# Designing a minibinder for Endonuclease III

An arginine on a loop of Endonuclease III, a DNA repair enzyme, offers a binder both a positive charge to pair with and a long side chain to lean on. Here a 69-residue minibinder is modelled against the site that includes it. All structures and effects on binding are computational predictions, and none is a measurement.

Target: MTRAEKARRIGEILDDLYPHPPVPLDHTSPYTLLVAVMLSAQATDKKVNEITPRLFAVADTPEKMSELSPDEIHVLIREIGLAPTKAKNLSKMAYQIMDAGGEILPDWEFLESLAGVGHKTASVVMGGAFGVPAFAVDTHIHRLAHRWGLSNGSTVERTEKDLKAVFPKDTWSDRHLQIIYFGREYCPARNHDLTQCPICSWAATKKRIAAEARSGPKKNPKARKMPSRAAERAQLPSSE

Starting binder: MTTEELLELVRKNVREQNPGYDEERFERFLKEFMAEAEKRGAAMAKAVAEELLFYDIQEMYEYYREFVQ

Co-folded model of the target and the binder:
Amino acid sequence: MTRAEKARRIGEILDDLYPHPPVPLDHTSPYTLLVAVMLSAQATDKKVNEITPRLFAVADTPEKMSELSPDEIHVLIREIGLAPTKAKNLSKMAYQIMDAGGEILPDWEFLESLAGVGHKTASVVMGGAFGVPAFAVDTHIHRLAHRWGLSNGSTVERTEKDLKAVFPKDTWSDRHLQIIYFGREYCPARNHDLTQCPICSWAATKKRIAAEARSGPKKNPKARKMPSRAAERAQLPSSE
Amino acid sequence: MTTEELLELVRKNVREQNPGYDEERFERFLKEFMAEAEKRGAAMAKAVAEELLFYDIQEMYEYYREFVQ
Repeated sequence: MTRAEKARRIGEILDDLYPHPPVPLDHTSPYTLLVAVMLSAQATDKKVNEITPRLFAVADTPEKMSELSPDEIHVLIREIGLAPTKAKNLSKMAYQIMDAGGEILPDWEFLESLAGVGHKTASVVMGGAFGVPAFAVDTHIHRLAHRWGLSNGSTVERTEKDLKAVFPKDTWSDRHLQIIYFGREYCPARNHDLTQCPICSWAATKKRIAAEARSGPKKNPKARKMPSRAAERAQLPSSE
Repeated sequence: MTTEELLELVRKNVREQNPGYDEERFERFLKEFMAEAEKRGAAMAKAVAEELLFYDIQEMYEYYREFVQ
């Protein structure tokens, strides 16, 4: 089976499981999505969604955010992990956007220049707010691409390139979300059961099959079982 | 790849995936984990580095806790 044929079959399964994968972060504009994604670093989507109503009631535009001090922003987001750093980054980001004319632009260099915004955050905003095809690779996508043999790259940049080569461009934003959701529900980093995984059961590399055979059922009682969508797990990492 | 080359890739992935991460905590963790893994042999240290390549930071910290128990 070629990589392209394997990717097509995987895509069909992902489309069946997640036909309209939602952006998991509440937002009302490209700016509020950008803020929500930046807040989600080392935090759950649930926690971000609990905090952003309070923040956005005060500042849902770069202009309003720039009128708040870092300390004022910190108070509004104090429950989020890394809150002092995120507050400073939100303040700096707001000034950067105001200096650029007050609007965020669908431009990779512009987005990646913003405080607290790396390639992953920029990719989520490009796809989710601007409809620009993007395929950021997080740890879930990196792991699954390697397990399925769609990439043998050891870096997220190489993996992104390899995935873009095997999936149609108009599917990239959906595949990004679908693979993350799939990784959370069916294909965890630890204590994965290859025989219960709807994709790894037929798509896993020989190396991955051998690795899971050596591990077998472990004595680790914290192993995540194959989750269903109905039994969401708030403990799983979000899009990081 | 050597273990050291693998660890450099782990560092690169962590930096790219985690803007604003606690680099000092991460480097201390990595030093401690690799020291424990080396006590069990060079092959174990390499296997640990290979696993870390595909974990997020929190999964790495959980792995270490279980490794030393």

That arginine is the target's R190, which meets the binder's Y55, Y63 and E66. The binder's F54 rests on the target helix carrying H142, R143 and H146, while the binder's first helix runs along target residues S154 to E157. Substitutions are always in the binder, and each candidate is built on and compared with the running best.

## K12→Y + Y55→L

K12 lies against the target's T155 and forms a salt bridge with E157. Y55, in a loop, touches the target's A189 and hydrogen-bonds to R190. With both replaced, the modelled interaction gets stronger, and this candidate becomes the running best.

Y12 covers T155 and E157, trading the salt bridge for a hydrogen bond, while L55 keeps the A189 contact. The binder's Q17 also reaches the target's V156. Added nonpolar contact may help, though neither substitution can be credited alone.

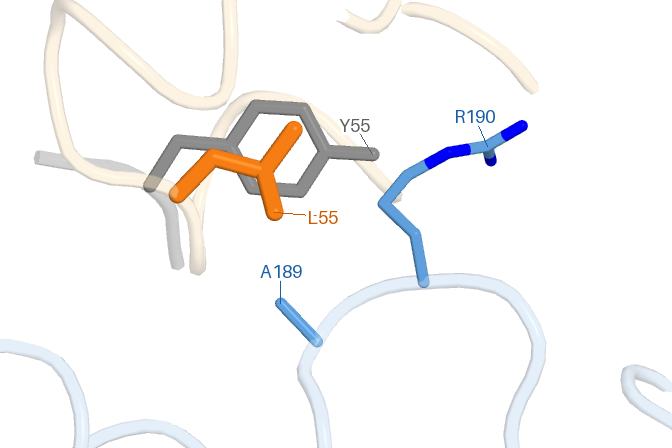
Y55→L beside the target's A189 and R190, with the old side chain gray, the new one orange and target residues blue. Throughout, dashed lines are the polar contacts of just the one model drawn; the text follows the consensus of the predictions, so the two can differ.

## L9→Y + F54→W

L9 touches the target's S154, and F54 sits on H142, R143 and H146. Enlarging both leaves predicted affinity essentially unchanged, so the running best stays.

Y9 extends to T155, and W54 keeps the same partners. The helix apparently accommodates a larger ring, with no evident gain.

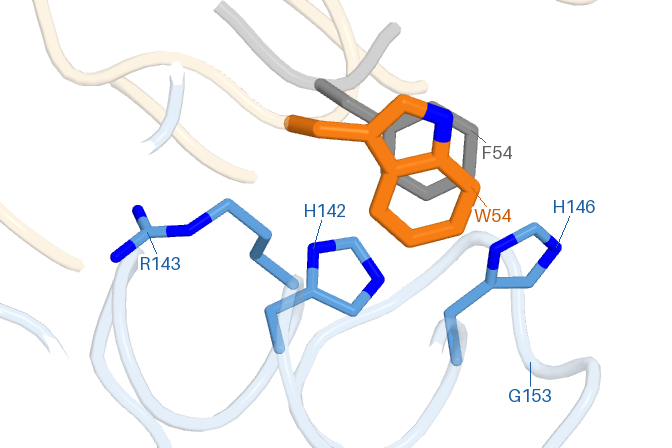
F54→W with the target's H142, R143, H146 and G153.

## E16→D + Y21→Q + F54→M

E16 sits near the target's like-charged E157, Y21 grazes Q42, and F54 lies on the histidine-bearing helix. The modelled interaction gets weaker, and the candidate is dropped.

No reliable binding pose emerges, so the cause is uncertain. Aspartate keeps the negative charge, and methionine lacks a flat face to lay against histidine and arginine.

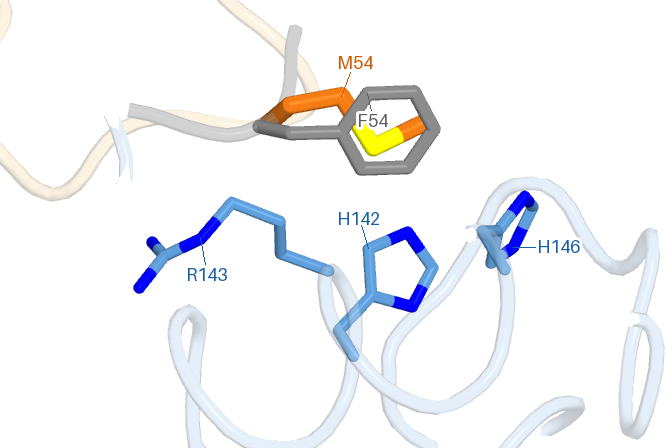
F54→M with the target's H142, R143 and H146.

## E16→Y + Y21→F + Q58→K + Y61→R

E16 faces the target's acidic E157 and Y21 brushes Q42, while Q58 and Y61 have no lasting target contact. Together these substitutions are expected to enhance affinity, and all are carried forward.

Y16 settles against the target's H119, V156 and E157. F21 still only brushes Q42, K58 and R61 find no steady partner, and the binder's N18 loses its Q42 contact. Replacing charge repulsion with ring packing is the likeliest explanation, although the binder's more positive overall charge could contribute.

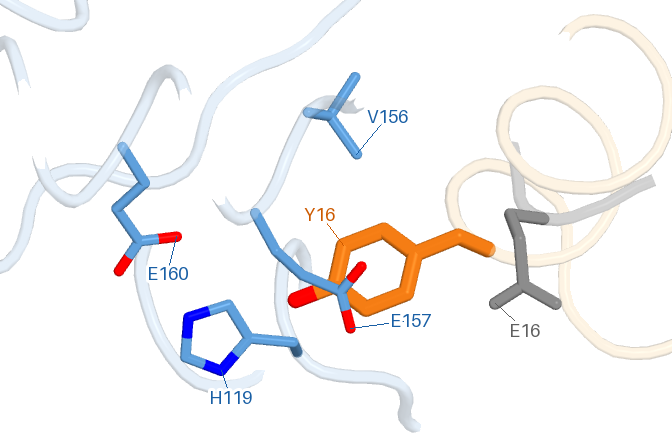
E16→Y among the target's H119, V156, E157 and E160.

## Q17→L + F21→I + E59→K

Q17 hydrogen-bonds to the backbone of the target's V137 and touches D138. F21 is marginally in contact with Q42, as E59 is with H140, R143 and A189. Predicted affinity falls sharply, and the running best stands.

The binder has no dependable placement. Leucine cannot make glutamine's hydrogen bond, and a lysine near R143 could be repelled.

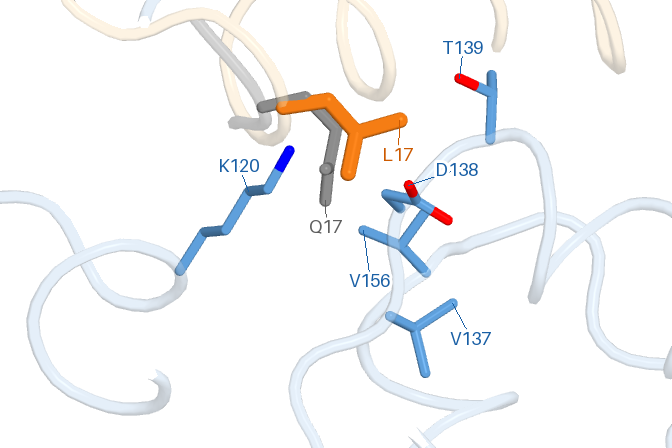
Q17→L overlaid on the earlier design's pose, near the target's K120, V137, D138, T139 and V156.

## Y16→M + E59→V

Y16 rests on the target's H119, V156 and E157, while E59 skims H140, R143 and A189. This pair makes the modelled interaction much weaker and is discarded.

With no trustworthy pose, there are only suspects: the lost ring at 16, and valine's poor fit to helices at 59.

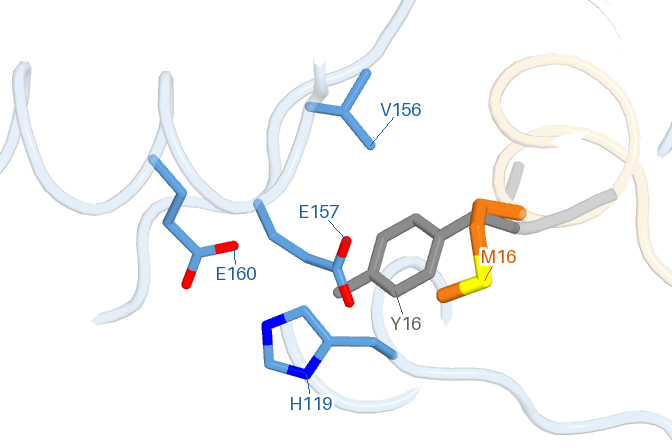
Y16→M overlaid on the earlier design's pose, near the target's H119, V156, E157 and E160.

## F54→Y + E59→A

F54 lies across the target's H142, R143 and H146, with E59 at the edge of the interface. These substitutions are expected to reduce affinity and are not kept.

Y54 retains its partners and adds a hydrogen bond to H146, while A59 grazes A189 and R190. Elsewhere, binder residues Q17 and L53 gain contacts with T139 and S154, and L9 loses S154. The contacts do not explain the decline, but they show that an extra hydrogen bond is no guarantee of improvement.

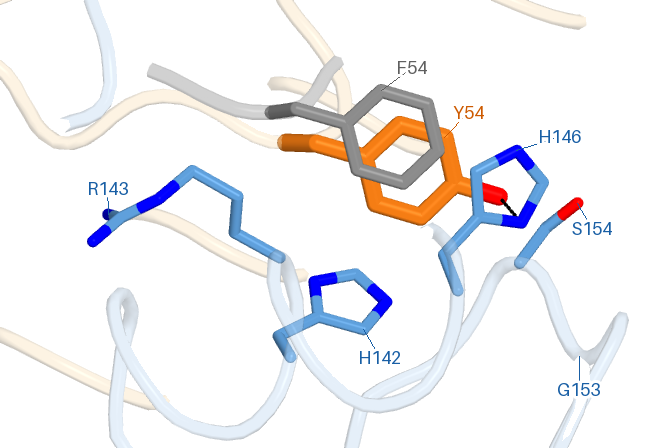
F54→Y with the target's H142, R143, H146, G153 and S154.

## F54→T + D56→N

F54 covers the target's H142, R143 and H146, and nearby D56 touches T139. The modelled interaction becomes far weaker, leaving the running best in place.

The model cannot settle on a pose. Threonine is probably too small to replace the ring, and asparagine removes a negative charge from a fairly basic neighborhood.

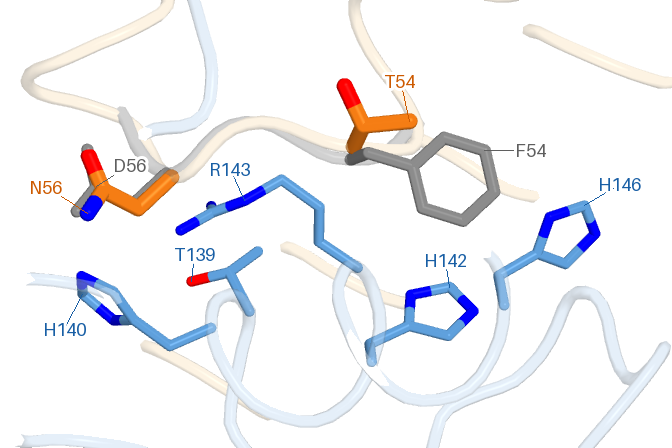
F54→T + D56→N overlaid on the earlier design's pose, near the target's T139, H140, H142, R143 and H146.

## F54→L + E59→L

Leucines replace F54, on the target's H142, R143 and H146, and the lightly engaged E59. A large loss of affinity is predicted, and neither is retained.

The pose is again uncertain. Hydrophobicity alone may be insufficient at 54, but every candidate that replaces E59 has also fared worse, so the blame cannot be divided.

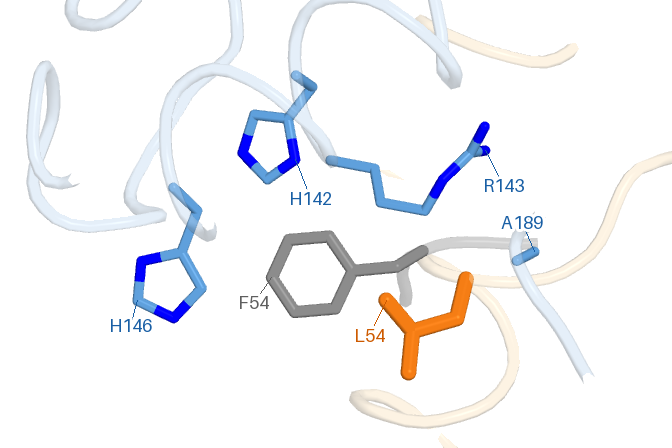
F54→L with the target's H142, R143, H146 and A189.

## L55→Y + I57→P

In the running best, L55 leans on the target's R190, while I57 has no consistent partner. The modelled interaction weakens greatly, and the pair is set aside.

No convincing pose remains. The starting binder accommodated Y55, which points suspicion at proline: it may distort the backbone where the fourth helix begins.

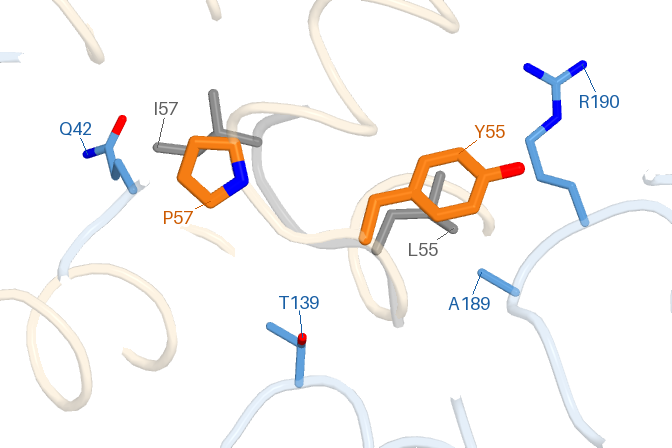
L55→Y + I57→P near the target's Q42, T139, A189 and R190.

## L9→V + Y16→W + L55→K + Y63→F

L9 touches the target's S154, Y16 meets H119, V156 and E157, and both L55 and Y63 contact R190. This combination is expected to reduce affinity severely and goes no further.

The placement is too uncertain to read. Lysine beside the positive R190 is one plausible liability, and tryptophan's bulk is another.

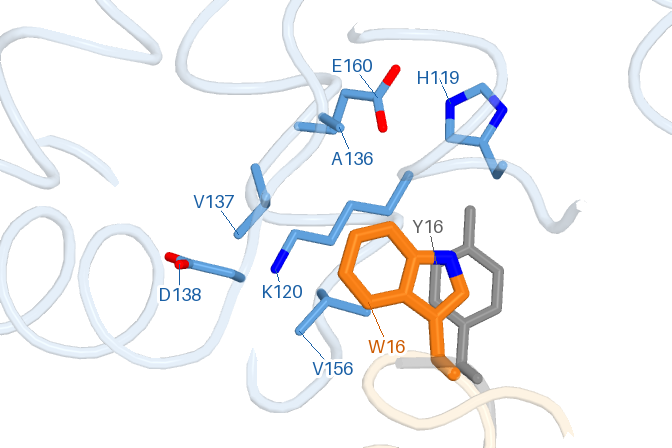
Y16→W overlaid on the earlier design's pose, with target residues including H119, K120, V137, D138 and V156.

## Y16→W + F54→H + L55→Y

Y16 sits on the target's H119, V156 and E157, F54 on H142, R143 and H146, and L55 on R190. The result is a much weaker modelled interaction, so the running best holds.

Although all the replacements are aromatic, no reliable pose results. Ring size and polarity probably matter too: tryptophan may crowd its site, and histidine is smaller and more polar than phenylalanine.

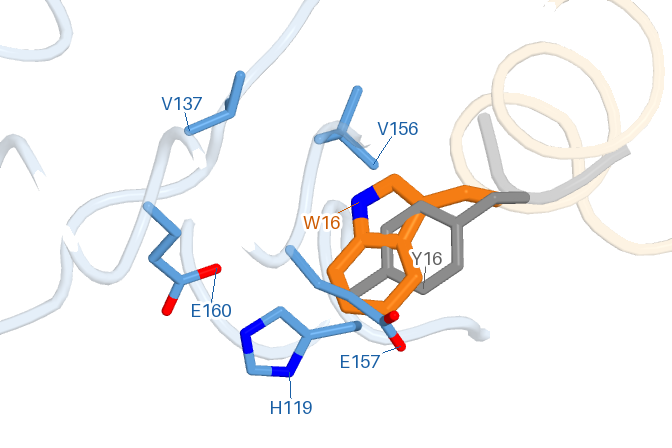
Y16→W among the target's H119, V137, V156, E157 and E160.

## N13→R + L55→Y + D56→S + Y63→F

N13 hydrogen-bonds to the backbone of the target's S154 and V156. D56 touches T139, while L55 and Y63 meet R190. Predicted affinity drops steeply, and nothing is carried forward.

The binder lacks a credible pose. Arginine may be too long for the space a compact amide occupied, though the other substitutions could also be responsible.

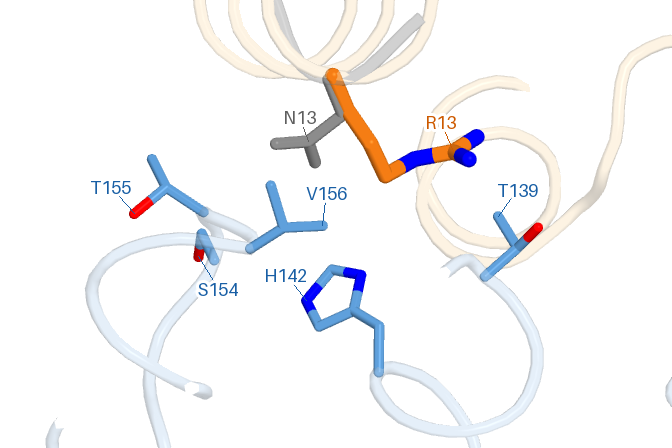
N13→R overlaid on the earlier design's pose, near the target's T139, H142, S154, T155 and V156.

## Y12→F + N13→V + E66→D

Y12 hydrogen-bonds to the target's E157, N13 bonds to the S154 and V156 backbone, and E66 forms a salt bridge with R190. The modelled interaction gets far weaker, and the candidate is rejected.

No pose is well supported. Phenylalanine and valine cannot make those side-chain hydrogen bonds, and the shorter aspartate may struggle to reach R190.

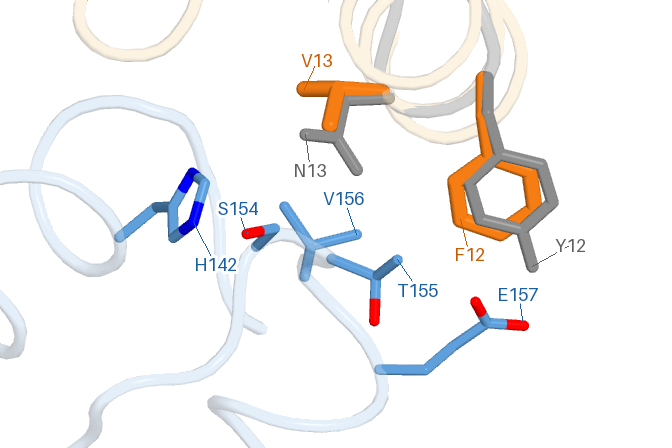
Y12→F + N13→V overlaid on the earlier design's pose, near the target's H142, S154, T155, V156 and E157.

## Y12→K + A47→K

Y12 lies on the target's T155 and bonds to E157, while A47 has no regular target contact. The lysines are expected to enhance affinity, and this becomes the running best.

The restored K12 only grazes T155, and K47 finds no steady partner. Elsewhere, the binder's N13 gains contact with T155, L53 with H142, and F54 with G153. The binder may be seating itself differently, and Y12's hydrogen bond appears dispensable.

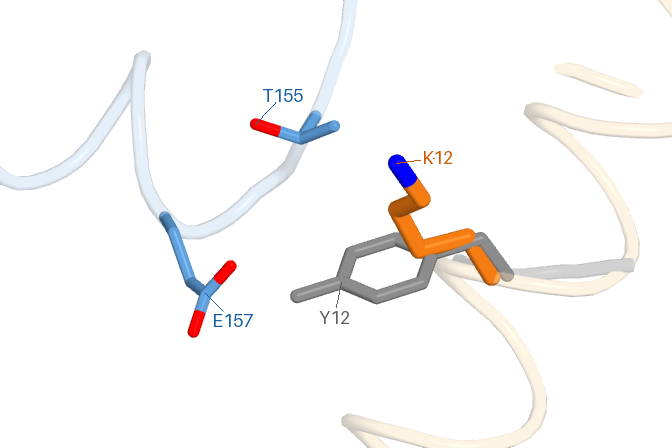
Y12→K beside the target's T155 and E157.

## L9→Y + I57→V

L9 touches the target's S154, and I57 now rests on Q42. With these changed, the modelled interaction is much weaker, so both stay as they were.

Y9 adds T155, but V57 no longer holds Q42. The binder's L53 moves from H142 to S154, and F54 loses G153. Since L9→Y appeared earlier in a neutral pair, the shorter valine is the likelier cause, though the surrounding sequence has changed.

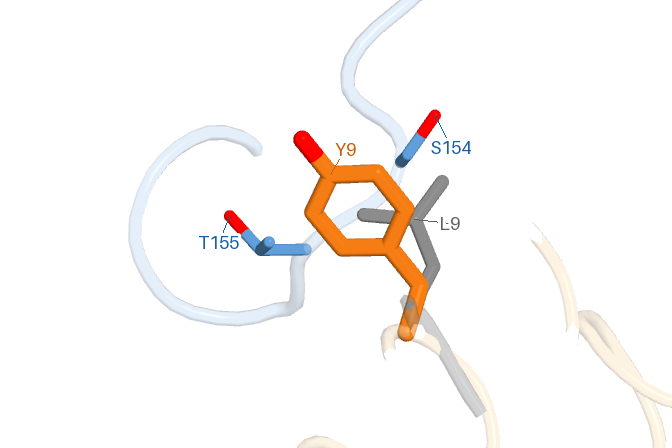
L9→Y beside the target's S154 and T155.

## L9→E + Q17→L + L55→F + K58→E

L9 contacts the target's S154, Q17 bonds to the V137 backbone and touches D138 and V156, L55 meets R190, and K58 skims T44. A major reduction in affinity is expected, and the running best is unchanged.

E9 hydrogen-bonds to S154, F55 covers A189 and R190, and E58 has no stable contact. L17 keeps only V156, while the L53–H142 and F54–G153 contacts disappear. Both candidates containing L17 fare badly, suggesting that glutamine's backbone hydrogen bond matters.

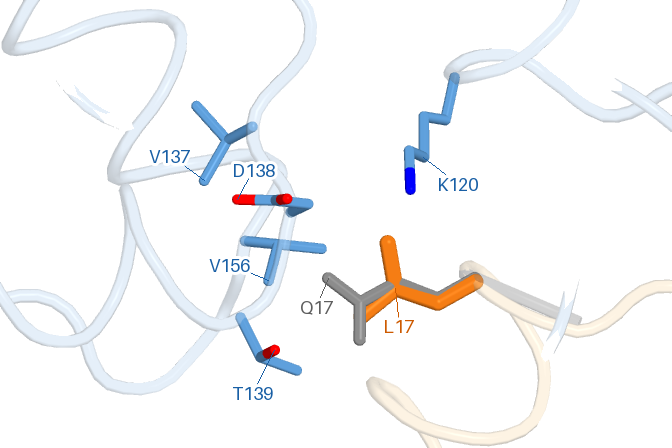
Q17→L among the target's K120, V137, D138, T139 and V156.

## N13→Q + E32→R + I57→L

N13 bonds to the backbone of the target's S154 and V156 and touches T155. E32 has no persistent target contact, and I57 rests on Q42. The modelled interaction strengthens, making this the running best.

Q13 gives up those backbone bonds to lie against H142 and hydrogen-bond to it. L57 keeps Q42, and R32 has no steady partner. The binder's Y16 shifts from H119 and E157 toward K120, while Q17 gains a hydrogen bond to K120 and contact with T139. The longer amide may allow this rearrangement, though its effect is not isolated.

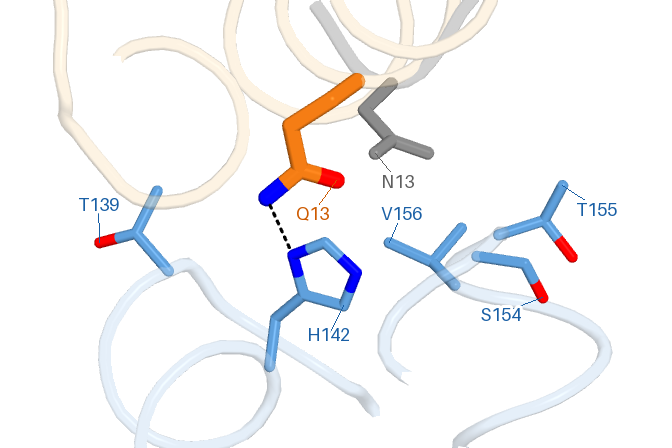
N13→Q with the target's T139, H142, S154, T155 and V156.

## What this target wants from a binder

The overall best carries N13→Q + E16→Y + Y21→F + E32→R + A47→K + Y55→L + I57→L + Q58→K + Y61→R. Its interface is confidently modelled, and its predicted affinity is far better than the starting binder's.

Final binder: MTTEELLELVRKQVRYQNPGFDEERFERFLKRFMAEAEKRGAAMAKKVAEELLFLDLKEMREYYREFVQ

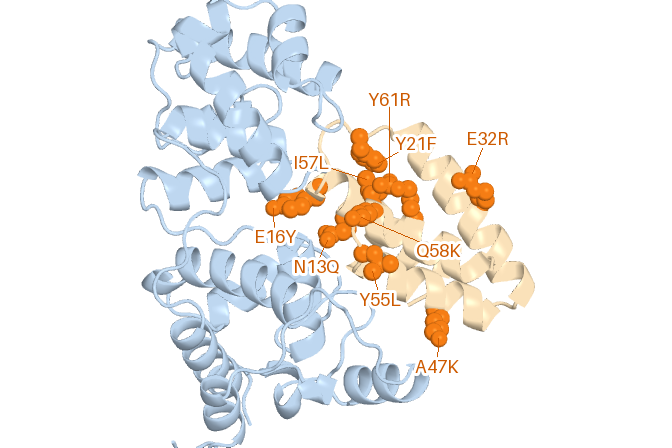
The final complex, with the target pale blue, the binder pale orange and side chains that differ from the start shown as orange spheres.

Substitutions were always tested in groups, so each preference is an inference. The predictions favor phenylalanine at binder position 54, against the target's H142, R143 and H146, with tryptophan apparently tolerated. They favor tyrosine at 16, on K120 and V156, and glutamines at 13 and 17, bonding to H142 and to K120 and the V137 backbone, respectively.

Around these, the favored design places leucines at 9, 53, 55 and 57, against the target's S154, H142, R190 and Q42. It keeps E66 paired with R190. Positive residues at 32, 47, 58 and 61 accompany predicted gains without clear contacts to explain them, and K58 even sits near the target's like-charged K222.

The predictions argue against an acid at 16, leucine at 17, smaller or more polar residues at 54, and proline or valine at 57. They also favor leaving E59 alone, despite how lightly it touches the target.